Substitutions in an antibody Fv against a Bacillaceae serine aminopeptidase S33 domain-containing protein

The target, a serine aminopeptidase S33 domain-containing protein from Bacillaceae (possibly one domain of it): MHIRPAKELFLKGNDKGILLLHSYTSHTRDMKKLAEYLNKQIDCTCYVPLFNGHGEQSESLLTTTIHDWWKDVQEAYDFLQTQGVKKISVIGLSVGGIFTLKLAQEKPIDRLIVMSVPKDRTP

The starting Fv, with heavy chain (HC) and light chain (LC) each numbered sequentially: VH: QVQLQETGGGLVQPGGSMKISCVTSGFTFSNYDSSWVRQSPGKGLEWVAEIATKRDGRTTYYAPSVKGRFTVSRDDSQNMVYLQMNNLRAEDTGIYYCAQSSRFIDAMEYWGQGTTVTVSS VL: DIVLTQTPLTLPVSPGQRATISCRASQSVGNELKDALNWYQQKPGQPPKLLVHAASQLASGVPARFSGSGSGTDFTLTIHPVEPEDFATYYCQQIFANPITFGGGTKLEIK

Here is the predicted structure of the unmutated complex.
Amino acid sequence: MHIRPAKELFLKGNDKGILLLHSYTSHTRDMKKLAEYLNKQIDCTCYVPLFNGHGEQSESLLTTTIHDWWKDVQEAYDFLQTQGVKKISVIGLSVGGIFTLKLAQEKPIDRLIVMSVPKDRTP
Amino acid sequence: QVQLQETGGGLVQPGGSMKISCVTSGFTFSNYDSSWVRQSPGKGLEWVAEIATKRDGRTTYYAPSVKGRFTVSRDDSQNMVYLQMNNLRAEDTGIYYCAQSSRFIDAMEYWGQGTTVTVSS
Amino acid sequence: DIVLTQTPLTLPVSPGQRATISCRASQSVGNELKDALNWYQQKPGQPPKLLVHAASQLASGVPARFSGSGSGTDFTLTIHPVEPEDFATYYCQQIFANPITFGGGTKLEIK
């Protein structure tokens, strides 16, 4: 028996999409909680990607990992567009905030929120 | 429009070989993991094999019941997935579906109509 | 292998009533992000159709009368109210671990 790799979180809602970007697996619980809250309270469609290449790479290859993560962000945005959403907003934490700003330069973004220091990282 | 069509099923004797195919259209096939799932009366649905995306190294996985006998492969340029089945047994008889899942949803979102494989002497 | 046990095997109901189908996993299929538990509907002569993914997320185009719930090892598919087109066989599936496995099915029948 082999455990399958952890997959991303997608919460279907109405035609307003929210992409929640965080690059560290230790922050996924906070992103999950936020996505679930938004989906329940305002019925938006939420997506929390998990980025490729985590955990198995040496830290000396971080620049390569960031390029792969940027590709993952672009694909996540494109995936949301295929889900019938009309507007996409982006919430980015830490490194995800950098990707949020970069994504806003290249794609239509309705609203964006960038947070550099998450205080709600407790379990 | 999403379309999936399996082909290549039919009658084959025990110990024989058969290759079945699935052609896809209407979605970005290269972003989808491709699985073969079979169904027989009395046994229900059984996952058989999977081939991952290029992003995930096109890694192949097999159910214990078929490992060593079946080979799954894909051609992203033609939007095709294949299953080579060797040393077929009576218990391999069933309807074979190709099913597509993505890392975004992690469920078999698209299914073909199936192709029937009958292993009988 | 993770075994999924569905109960009941057959479920007679009348249109308009509530149907509740259980799926129990031999071990947890949940991680910190989600439960890797899906539900499918299958009618005779057709392939399975995705209804629910991640335990509770309705697939596109699935009516709101369907709902999924549960976590860890215990999961439920609820149909309320049952409509005539809902008489079919329902399967749960775990994608937490290889081999991917399905439940044995629950046949929803007209009472």

Every structure and binding effect here is a computer prediction, not a measurement.

1. The first mutant changes D to W at HC position 106, in CDR-H3. In a word, the predicted binding is worse. The aspartate only grazes target K7, whereas the indole lies against target R4, P5 and A6. However, LC K34 loses its hydrogen bond to the target E8 backbone, and an acid may suit this basic loop better than a bulky ring.

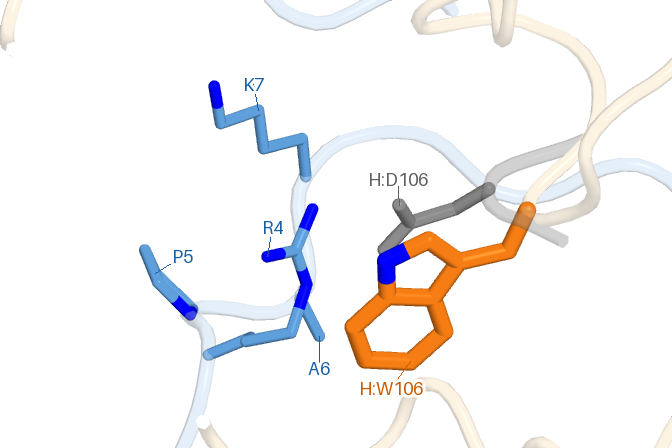
HC D106W beside target R4, P5, A6 and K7, with the old side chain gray, the new one orange and target residues blue. Dashes in these pictures mark polar contacts in a single prediction; the text counts only contacts that most of the models share.

2. In terms of predicted binding, R to K at HC position 103, in CDR-H3, is neither a gain nor a loss. The arginine forms salt bridges with target E8, D72 and E75. Lysine lets go of E8 but keeps the helical D72 and E75, suggesting that positive charge matters more here than the guanidinium group itself.

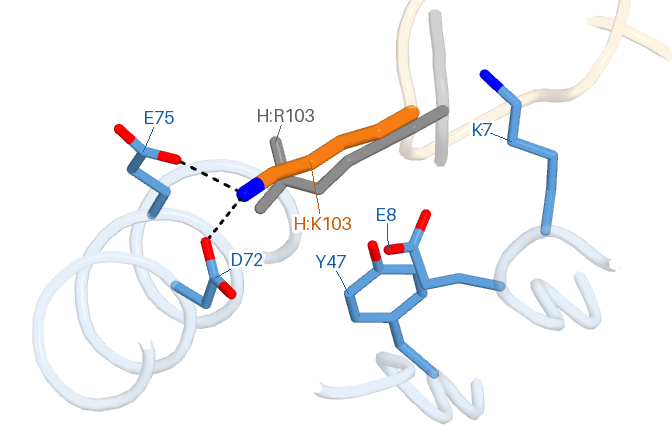
HC R103K with target E8, D72 and E75.

3. This mutant combines R to T at HC position 55, in CDR-H2, with F to Y at HC position 104, in CDR-H3. The model suggests that the pair lowers affinity. The short, neutral threonine gives up arginine's salt bridge to target D72 and its packing on N52. Tyrosine stays against target Y47 and F79 but leaves E75. The lost charge pair is a plausible cause, though neither substitution is tested alone.

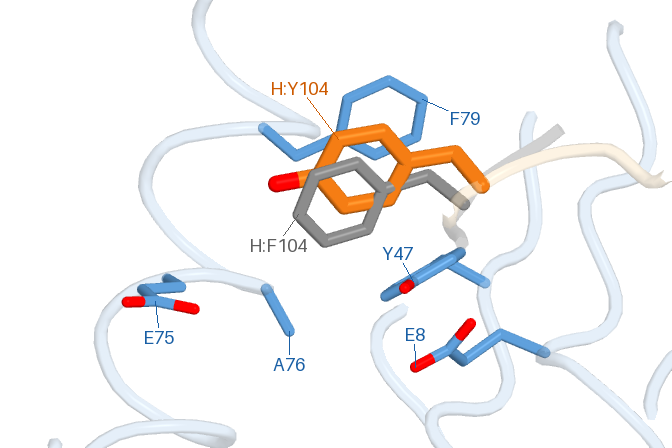
HC F104Y with target Y47, E75 and F79.

4. With N to T at LC position 98, in CDR-L3, the mutant is predicted to be a stronger binder than the best design so far. Threonine keeps the backbone pairing with target H2 and the packing on R4, but trades a hydrogen bond to R4 for one to the H2 backbone. HC D33 and HC D106 gain salt bridges to target R4, and HC Y61 settles against target H2. Releasing R4 may let it engage these acids. The substitution is carried forward.

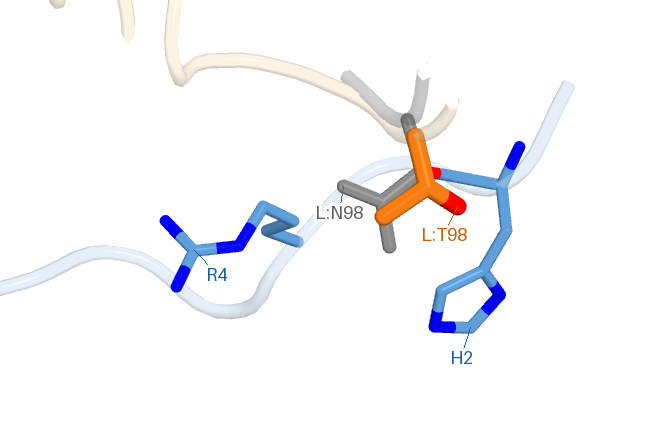
LC N98T with target H2 and R4.

5. The mutant with E to Q at HC position 50, in CDR-H2, and R to Y at HC position 103 looks, in the model, like a worse binder than the best design so far. Glutamine barely reaches target R4, where glutamate forms a salt bridge. Tyrosine hydrogen-bonds to target E8 but abandons D72 and E75. Each substitution removes a complementary charge, so either could be responsible.

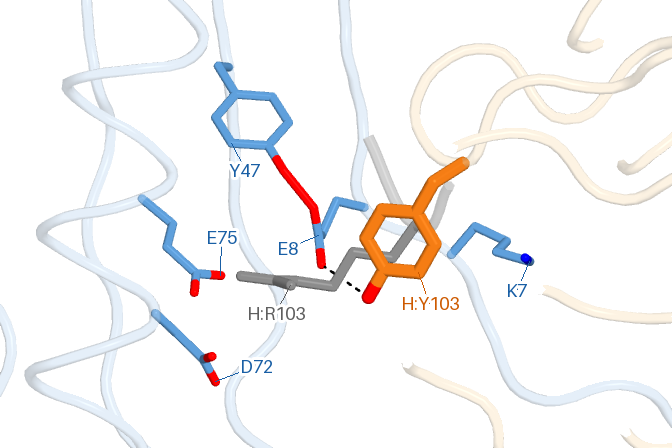
HC R103Y with target E8, D72 and E75.

6. With I to F at HC position 105, in CDR-H3, and I to Y at LC position 95, in CDR-L3, predicted recognition of the target is poorer. Isoleucine at HC 105 touches both target F10 and F79, while phenylalanine touches only F10. The tyrosine preserves the contacts with target R4, but HC D106 loses its salt bridge to that residue. The larger rings may fit less well than the branched chains.

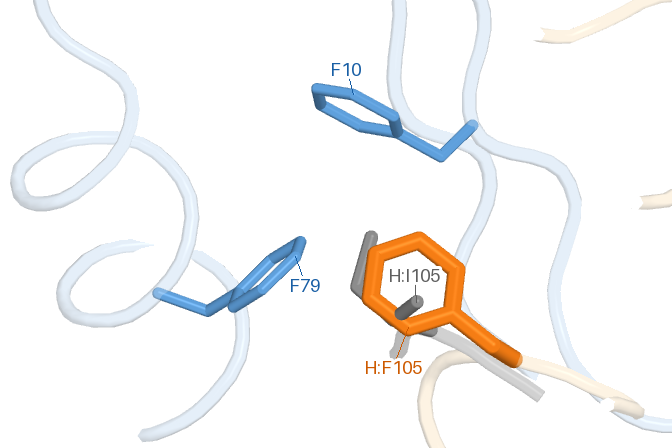
HC I105F with target F10 and F79.

7. Next come L to Q at LC position 33, in CDR-L1, and T to L at LC position 98. The computed verdict, in brief, is much worse. Leucine at LC 33 nestles among target E8, L9, T28, K32 and L50, whereas the polar glutamine retains only K32. At LC 98, leucine lacks the hydroxyl, and the additional hydrogen bond to the target H2 backbone disappears. A new salt bridge from LC E32 to target R29 apparently cannot compensate.

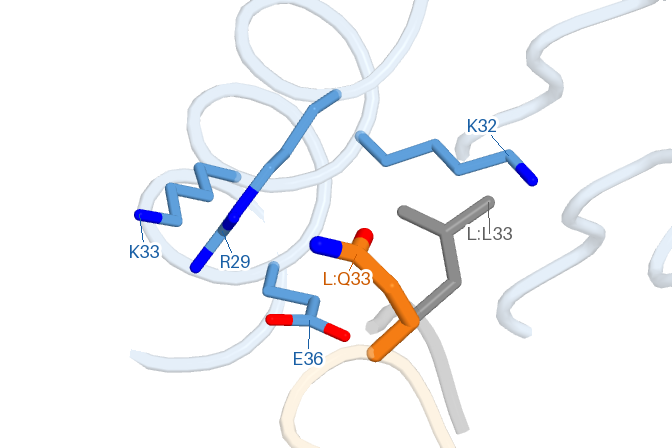
LC L33Q with target R29, K32, K33 and E36, the old binder overlaid on the new pose.

8. For predicted binding, D to A at HC position 106 with L to H at LC position 33 is a step backward. Alanine makes no lasting contact, forfeiting the salt bridge to target R4 and the packing on K7. Histidine keeps target K32 and hydrogen-bonds to E36, but leaves the rest of leucine's site. As with glutamine, a polar group seems a poor substitute there, although the lost acid may also count.

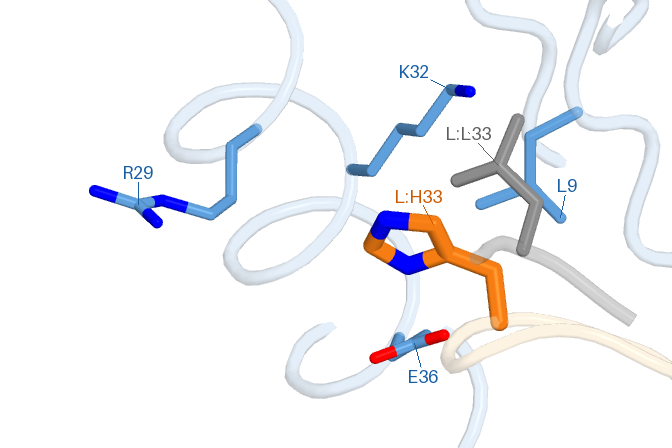
LC L33H with target L9, K32 and E36, the old binder overlaid on the new pose.

9. The model suggests that I to Y at LC position 95 with A to L at LC position 97, both in CDR-L3, leaves affinity far lower. Position 95 loses its backbone hydrogen bond to target R4, and position 97 shifts from target M1 to I3. The salt bridge from HC D106 to target R4 also breaks. Together, the bulkier side chains may push this loop out of alignment with the target's N-terminal segment.

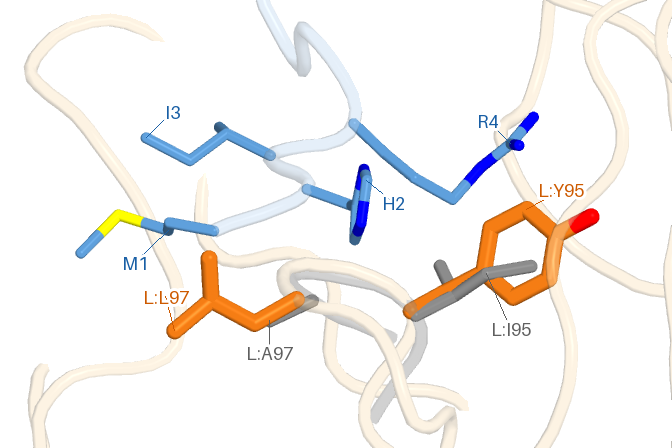
LC I95Y and LC A97L with target M1, H2, I3 and R4.

10. Against the best design so far, the mutant with F to P at HC position 104 and V to I at LC position 29, in CDR-L1, is predicted to be the stronger binder. Proline keeps the packing on target Y47 and F79 while leaving E75, and neither residue at LC 29 makes steady contact with the target. The contacts do not explain the gain. Proline may stiffen CDR-H3, or isoleucine may support CDR-L1 from within. Both are carried forward.

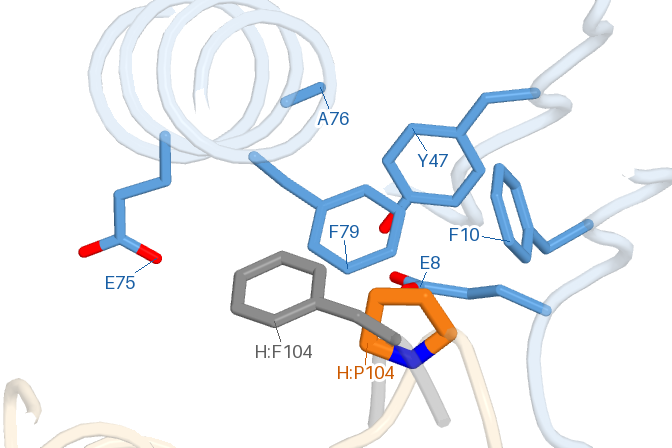
HC F104P with target Y47, E75 and F79.

11. The mutant with I to M at HC position 105 and F to R at LC position 96, in CDR-L3, looks weaker in the model than the best design so far. Methionine rests on target F10 instead of F79. Arginine preserves the backbone pairing with target R4 but loses the ring's packing on I3. Either lost hydrophobic contact could matter, as could placing a positive charge near target R4.

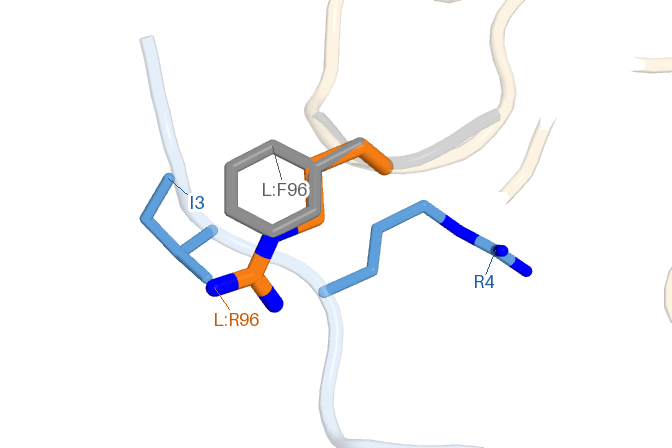
LC F96R with target I3 and R4.

12. With R to Y at HC position 55 and A to T at LC position 97, computed recognition is much poorer. Tyrosine leans on target K71, giving up the salt bridge to D72, the hydrogen bond to the L50 backbone and the packing on N52. Threonine extends its contact from target M1 to H2 and I3, though LC Q27 loses target M1. Like mutant 3, this points to a need for arginine's charge and reach, without isolating it.

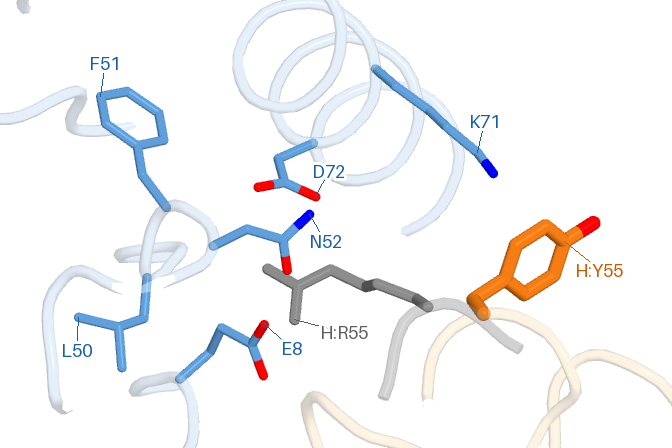
HC R55Y with target L50, N52, K71 and D72.

13. This mutant changes N to R at HC position 31, in CDR-H1, and A to L at LC position 36, in CDR-L1. Summed up in a word, predicted binding is better. Asparagine hardly meets target E75, but the longer, charged arginine forms salt bridges with E75 and D78. Leucine reaches target A6 where alanine has no steady contact, and LC N31 and LC K34 also engage A6. Either substitution may help, despite the lost salt bridge from HC D33 to target K7. Both are carried forward.

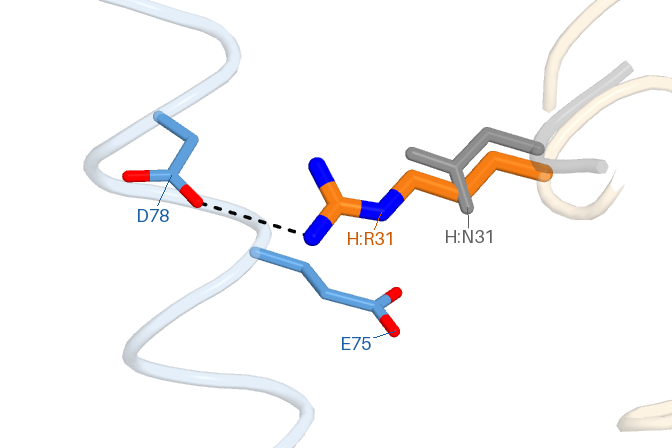
HC N31R with target E75 and D78.

14. In predicted binding, P to F at HC position 104 with Q to W at LC position 27, in CDR-L1, is a large step backward. Phenylalanine regains target E75 alongside Y47 and F79, and tryptophan packs on target M1 as glutamine does. LC K34 loses target A6, but the contacts hardly account for so large a drop. Losing proline's rigidity and adding tryptophan's bulk are both possible causes.

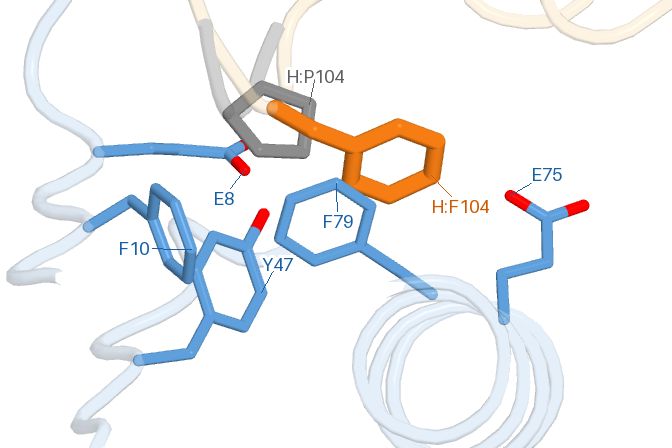
HC P104F with target Y47, E75 and F79.

15. The model suggests that I to E at LC position 95 leaves affinity far lower than before. Glutamate keeps the backbone hydrogen bond to target R4 but loses the packing and forms no salt bridge in return. Across the interface, HC R31 loses target E75 and D78. An extra acid may be unwelcome where HC acids already surround target R4, and it appears to shift the whole pose.

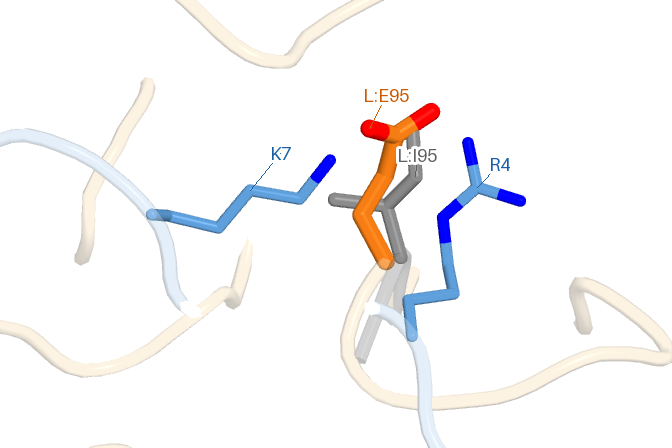
LC I95E with target R4 and K7, the old binder overlaid on the new pose.

The best design overall is mutant 13, which carries HC R31 and P104 with LC I29, L36 and T98. It is predicted to bind far better than the starting Fv, and its interface is modelled with confidence.

Its sequence: VH: QVQLQETGGGLVQPGGSMKISCVTSGFTFSRYDSSWVRQSPGKGLEWVAEIATKRDGRTTYYAPSVKGRFTVSRDDSQNMVYLQMNNLRAEDTGIYYCAQSSRPIDAMEYWGQGTTVTVSS VL: DIVLTQTPLTLPVSPGQRATISCRASQSIGNELKDLLNWYQQKPGQPPKLLVHAASQLASGVPARFSGSGSGTDFTLTIHPVEPEDFATYYCQQIFATPITFGGGTKLEIK

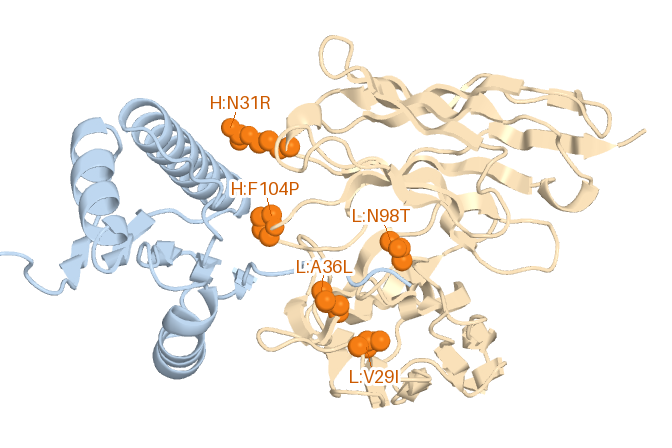
The final complex, with the target pale blue, the binder pale orange and side chains that differ from the start as orange spheres.

For this target, the predictions favor complementary charges at two sites. Target R4 takes acids at HC 33, 50 and 106. The acidic patch of target E8, D72, E75 and D78 takes long, positive side chains: arginine at HC 31 and 55, and arginine or, in the one comparison made, lysine at HC 103.

Along the target's N-terminal segment, the predictions favor backbone hydrogen bonds from CDR-L3, with isoleucine at LC 95, phenylalanine at LC 96, a small residue at LC 97 and threonine at LC 98. Modestly sized nonpolar residues complete the fit: LC L33 against target T28 and K32, LC L36 on target A6, HC P104 on target Y47 and F79, and HC I105 on target F79.

The models argue against an acid at LC 95, a large ring at HC 106, neutralizing the charged anchors, polar replacements at LC 33 and added bulk in CDR-L3. Only the first two are shown by single substitutions, and the rest are inferred from paired ones.